# Mutating a minibinder against a DUF1018 domain-containing protein

Target, a DUF1018 domain-containing protein: MTLPANKLKVVHEAKRQLGLSDDLYRDILWNVAGVESARDLDDTGFDQVMARFRDLGFVSTARKRYYGDRPGMASAKQVKLIRSLWREYVGGATDDVALDHWIRRTFHVDSLRFVDADMAHRVVGALMQMKRRRSEAKAG

Starting binder: HLSKKEKKQLLYDILEELILDNVDYIDDDQMDMFIRLINKLEDADDDEDLENIFEELKEFMENIMESIKKQ

The two are predicted to dock like this:
């Protein structure tokens, strides 16, 4: 049996959050669960690996967001999502200058380039809330 | 008994959580599907629109889970 996709995502998130090299990550999988790939974890192996990650300092996505964790800058995927949401909100052609100005004013960083991964979540949340408020005003 | 406004809010909350949890694992087509769903949700006017969006959301979630399993 292969590990369900949602559990595999959690294992990959733990690797990313903890900054594990590929070698160390594979050593943990092997020494804790006897597998070479997270796809091969059974439920017991998953629980054991996650317990080891928690001992190393892994914090769930919800707790990380609440307490803050800044492992790195926003990923290319996060940047693309932010740009796509901004474009849909402004309703047409836009440039990065307008987006950077909004980010600077709202989040106190100089531009999208300097948005870290935790702040990227907050930027996405803000853009989605802006679209929701516009939808509510139209229904109104 | 949820109102249309409450159903809309629930769908926004589900989509937000889904994208925030998965953004690093989705491809460009999946991101386009997300944006399209958000736009449909913003423009939704009646319960039929919301039901269609909910069905599309379920398909989107299944698509993401399939994609992650292949990684």

All structures and outcomes here are computed, and none has been confirmed by experiment.

## Step 1: E16K and V23L

Q: How does the starting binder, our first reference, respond to E16K and V23L?

A: Predicted affinity is far lower. Binder Lys16 still meets target Met128, but Leu23 gives up valine's contact with target Lys77. Binder Ile19, Asp24 and Asp28 also lose contacts, suggesting that the longer leucine disturbs its neighborhood.

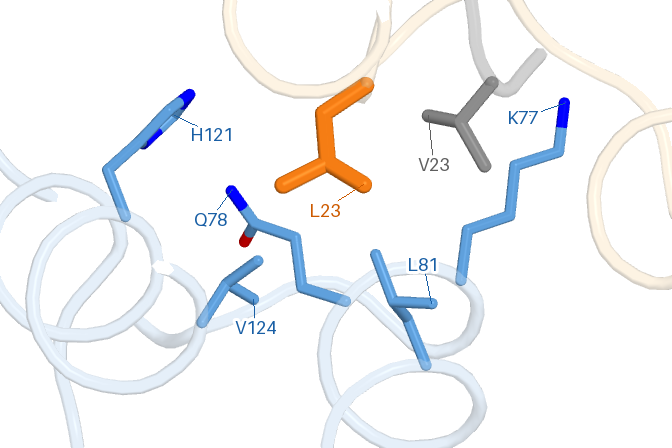
V23L near target Lys77, Gln78 and Leu81, with the old side chain gray, the new one orange and target residues blue. The close-ups each come from a single predicted structure, whose polar contacts are dashed; the text counts only contacts that most of the models share.

## Step 2: L15T and E42D

Q: What do L15T and E42D do?

A: The pair is computed to be unfavorable. Binder Leu15 only grazes target Met128, and threonine finds no lasting partner. The shorter Asp42 keeps the salt bridge to target Lys131 but not to Arg134, so reach may matter.

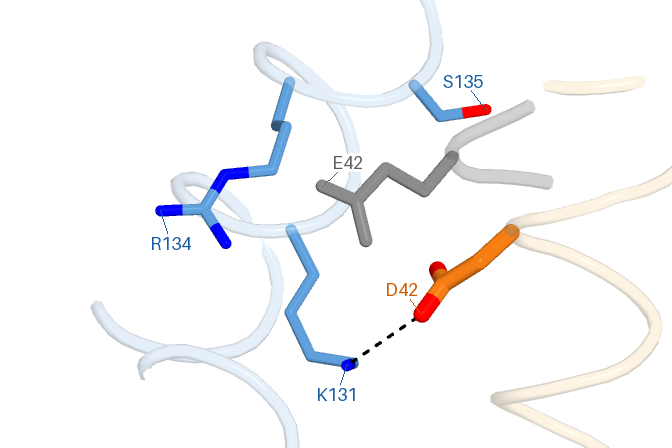
E42D beside target Lys131, Arg134 and Ser135.

## Step 3: M31Q and D43L

Q: What follows from M31Q and D43L in helix 2?

A: Predicted affinity hardly moves, and the reference stays. Binder Gln31, like methionine, lies against target Lys80 and Leu81, and it hydrogen-bonds to the Lys77 backbone. D43L removes a salt bridge to target Lys138, which appears dispensable or compensated.

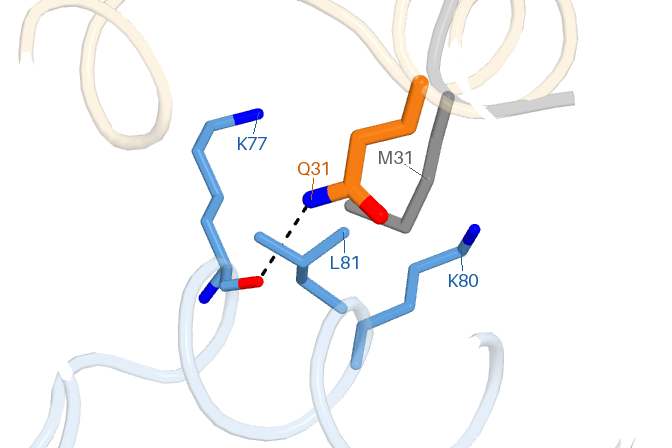
M31Q with target Lys77, Lys80 and Leu81.

## Step 4: Y12Q and D24Y

Q: How do Y12Q and D24Y fare?

A: They are computed to be strongly unfavorable. In the reference, binder Tyr12 rests against target Arg132, and binder Asp24 hydrogen-bonds to target Ser75. The variant cannot be placed reliably, so its contacts offer no explanation.

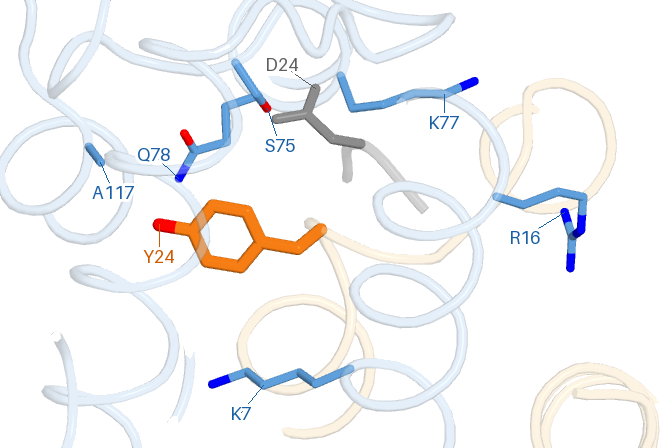
D24Y near target Ser75, Lys77 and Gln78.

## Step 5: E16R and I38L

Q: What happens with E16R and I38L?

A: Predicted affinity is higher, and both mutations enter the reference. Both positions still touch target Met128, and binder Leu38 also retains target Lys131. Binder Tyr12 now lies against target Met128 and hydrogen-bonds to the backbone there and at Gln129. A closer fit here may outweigh polar contacts lost elsewhere, though neither mutation can be credited alone.

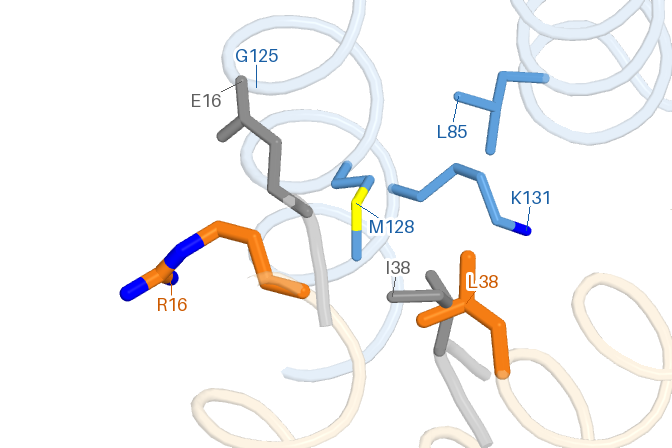
I38L and E16R around target Leu85, Gly125, Met128 and Lys131.

## Step 6: I35Q and E42K

Q: How does this reference take I35Q and E42K?

A: Predicted affinity is much lower, with no dependable placement of the binder. Binder Ile35 normally covers target Ser84, Leu85 and Glu88, while binder Glu42 pairs with target Lys131. Losing hydrophobic cover and reversing that charge could both contribute.

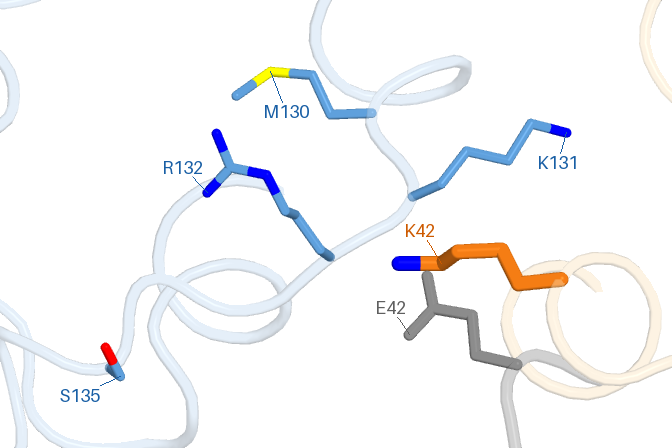
E42K beside target Lys131, Arg132 and Ser135.

## Step 7: D24Q and Q71V

Q: What is the effect of D24Q with Q71V?

A: The computed effect is unfavorable. The binder shifts, and Gln24 merely brushes target Lys77 in place of aspartate's hydrogen bond to target Ser75. Binder position 71 has no stable contact either way, making D24Q the likelier cause.

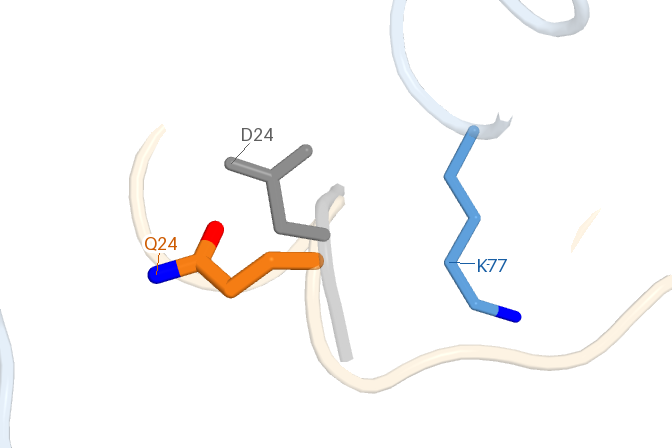
D24Q near target Lys77, with the old binder overlaid on the new pose.

## Step 8: Y25E and F34L

Q: What if two aromatic residues change, through Y25E and F34L?

A: Predicted affinity ends up far lower. Binder position 25 has no lasting partner before or after. Leu34, however, loses phenylalanine's hold on target Leu81 and Met128, and binder Ile35 leaves target Ser84 and Leu85. The ring probably spans a hydrophobic patch that leucine cannot fill.

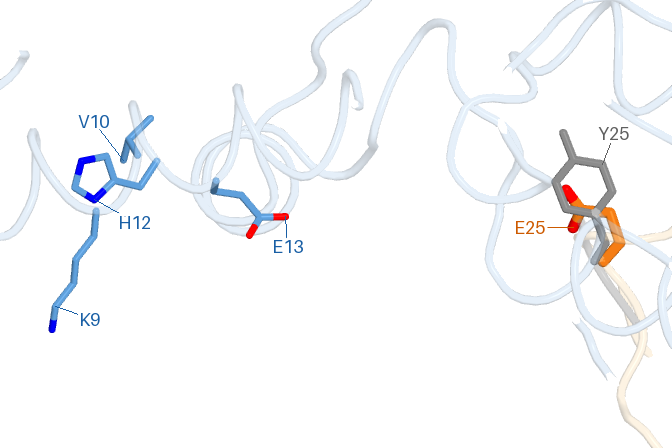
Y25E near target Lys9, Val10, His12 and Glu13.

## Step 9: Y12F and L38F

Q: Where do Y12F and L38F lead?

A: They are computed to be roughly neutral and are not kept. Lacking a hydroxyl, binder Phe12 loses its hydrogen bonds but stays against target Met128 and Arg132. Binder Phe38 additionally reaches target Leu85, while binder Glu42 loses its salt bridge. Gains and losses may cancel.

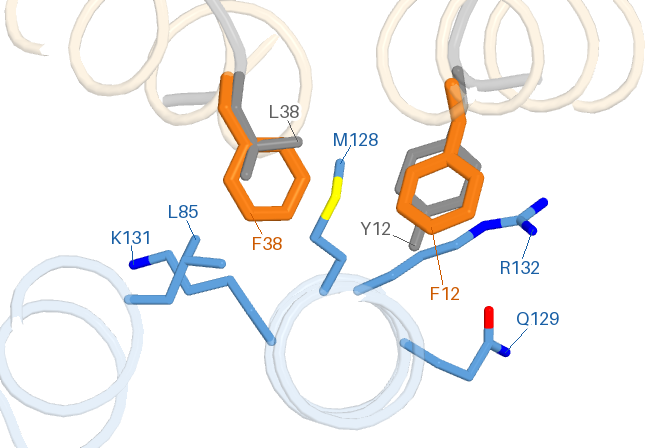
Y12F and L38F with target Leu85, Met128, Lys131 and Arg132.

## Step 10: L20R and D21E

Q: What comes of L20R and D21E in helix 1?

A: Predicted affinity is about the same, so the reference stands. Binder Arg20 keeps leucine's contact with target His121 but not Val124, and binder position 21 remains unengaged. Arginine's long carbon stem may partly substitute for leucine.

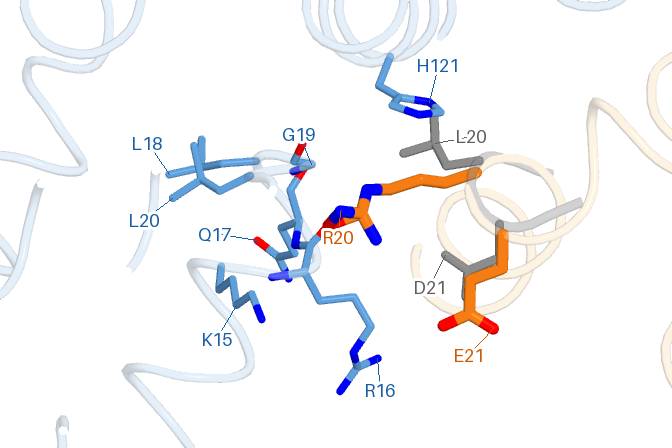
L20R and D21E near target Arg16, Gln17 and His121, with the old binder overlaid on the new pose.

## Step 11: Q30L and M31H

Q: What do Q30L and M31H bring to helix 2?

A: The pair is computed to be favorable and joins the reference. Binder His31 preserves methionine's contacts with target Lys80 and Leu81 and adds a hydrogen bond to Ser84. Binder Ile19 gains target Met128, while binder Tyr12, Ile35 and Leu38 shed some contacts. A ring that both packs and bonds plausibly suits this partly polar site, although position 30, without steady contact, could contribute indirectly.

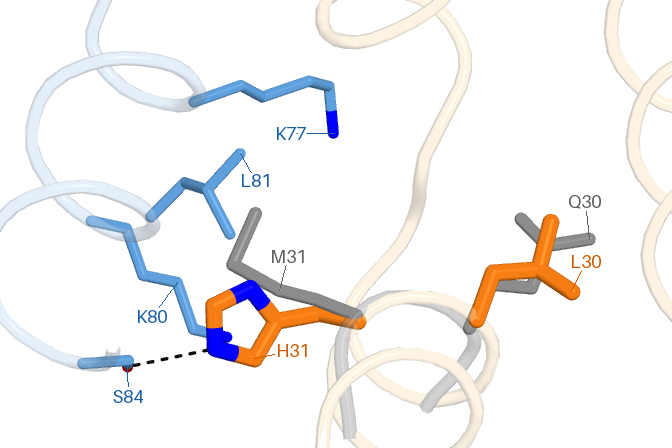
M31H and Q30L near target Lys77, Lys80, Leu81 and Ser84.

## Step 12: K5L and V23L

Q: How does V23L behave alongside K5L?

A: Predicted affinity is lower. Binder position 5 is unengaged either way, but Leu23 trades target Lys77 and Leu81 for Ala120, His121 and Val124. Hydrogen bonds from binder Asp24 and Ile26 to target Ser75 and Lys77 disappear, again suggesting that leucine fits poorly.

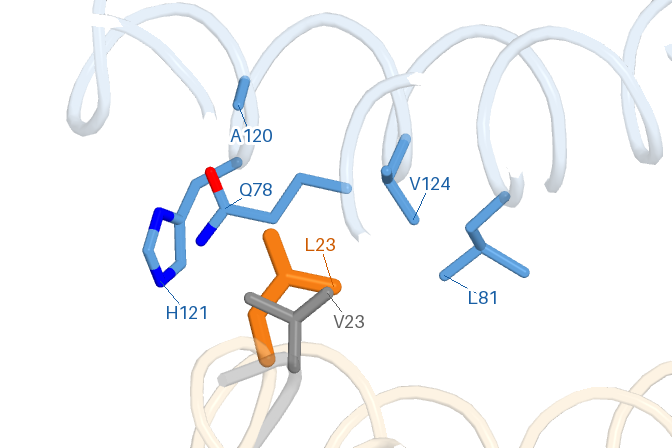
V23L among target Gln78, Leu81, His121 and Val124, with the old binder overlaid on the new pose.

## Step 13: Q9W and D28W

Q: What results from introducing tryptophans through Q9W and D28W?

A: The computed result is very unfavorable. In the reference, binder Gln9 hydrogen-bonds to target Arg132, and binder Asp28 forms a salt bridge with target Lys80. Bulky, uncharged rings may suit neither partner, but the variant's position is too uncertain to tell.

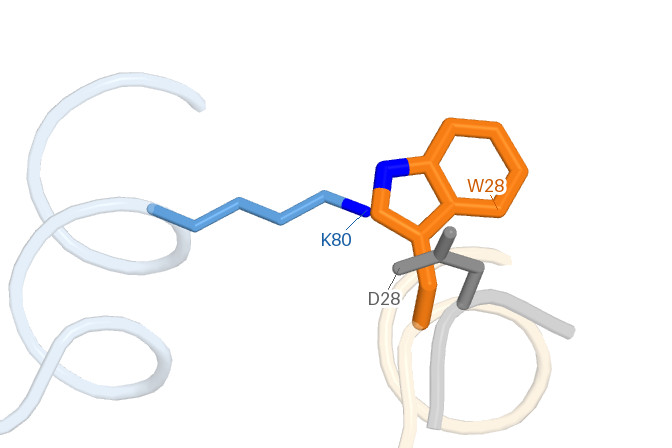
D28W beside target Lys80, with the variant overlaid on the earlier pose.

## Step 14: Y12L and V23Y

Q: How do Y12L and V23Y compare with the reference?

A: They give much lower predicted affinity. Binder Leu12 keeps target Arg132 but loses Met128, including the backbone hydrogen bond. Binder Tyr23 exchanges target Lys77 for Val124, and the bond to target Ser75 breaks, as with leucine at this position. Both mutations may cost something.

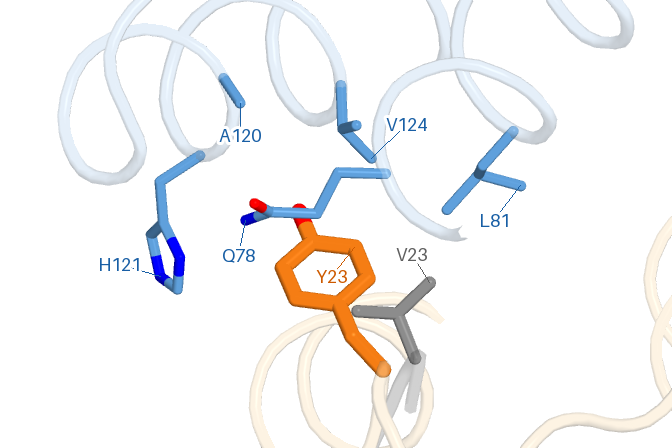
V23Y among target Gln78, Leu81 and Val124, with the old binder overlaid on the new pose.

## Step 15: E17Y and I26V

Q: What about E17Y and I26V?

A: Predicted affinity is essentially unchanged, and neither is adopted. Binder position 17 has no stable partner in either form. In the binder's loop, Val26 only skims target Lys77 where isoleucine makes a backbone hydrogen bond, apparently an affordable loss.

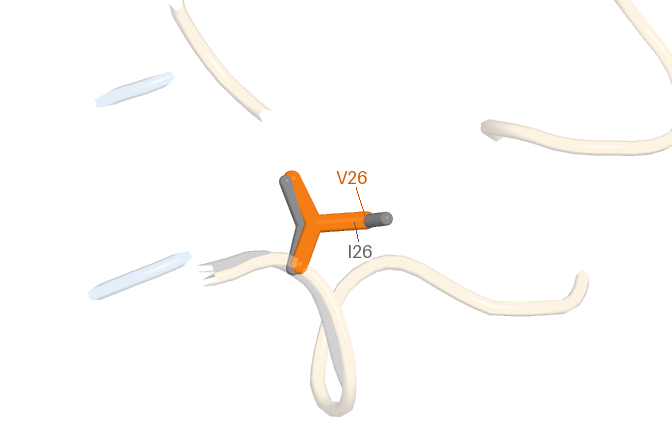
I26V with the old binder overlaid on the new pose and no target residue near enough to draw.

## Step 16: Q9K and E42R

Q: How does the binder fare with Q9K and E42R?

A: These mutations are computed to be unfavorable. Binder Lys9 loses glutamine's hydrogen bond to target Arg132, and binder Arg42 puts positive charge beside target Lys131 in place of a salt bridge. Repulsion is a likely explanation, consistent with E42K.

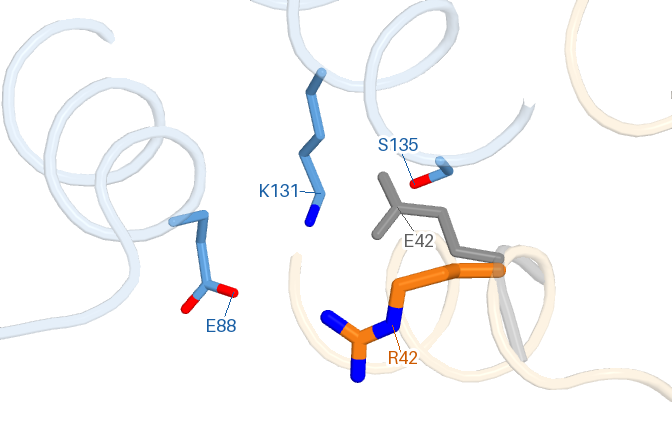
E42R near target Glu88, Lys131 and Ser135, with the old binder overlaid on the new pose.

## The resulting design

The best design carries E16R, Q30L, M31H and I38L, and its predicted affinity is far higher than the starting binder's.

Final binder: HLSKKEKKQLLYDILRELILDNVDYIDDDLHDMFIRLLNKLEDADDDEDLENIFEELKEFMENIMESIKKQ

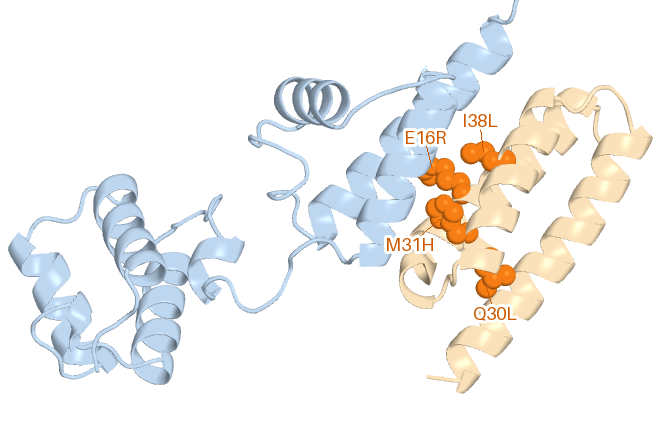
The final complex, with the target pale blue, the binder pale orange and mutated side chains as orange spheres.

## What this target wants

Because mutations come in pairs, single-position preferences are inferences. The predictions favor hydrophobic cover over target Leu81 and Met128, supplied by binder Ile19, a compact Val23 and an aromatic Phe34. Around these they favor a ring at binder position 12 and hydrophobic residues at 35 and 38, with Arg16 accompanying Leu38 and Leu30 accompanying His31, which bonds to target Ser84.

At the polar edges, they favor binder Gln9 facing target Arg132, and binder Asp24, Asp28 and Glu42 facing target Ser75, Lys80 and Lys131, respectively. They disfavor enlarging binder position 23, removing the rings at 12 or 34, tryptophans at 9 and 28, and positive charge beside target Lys131.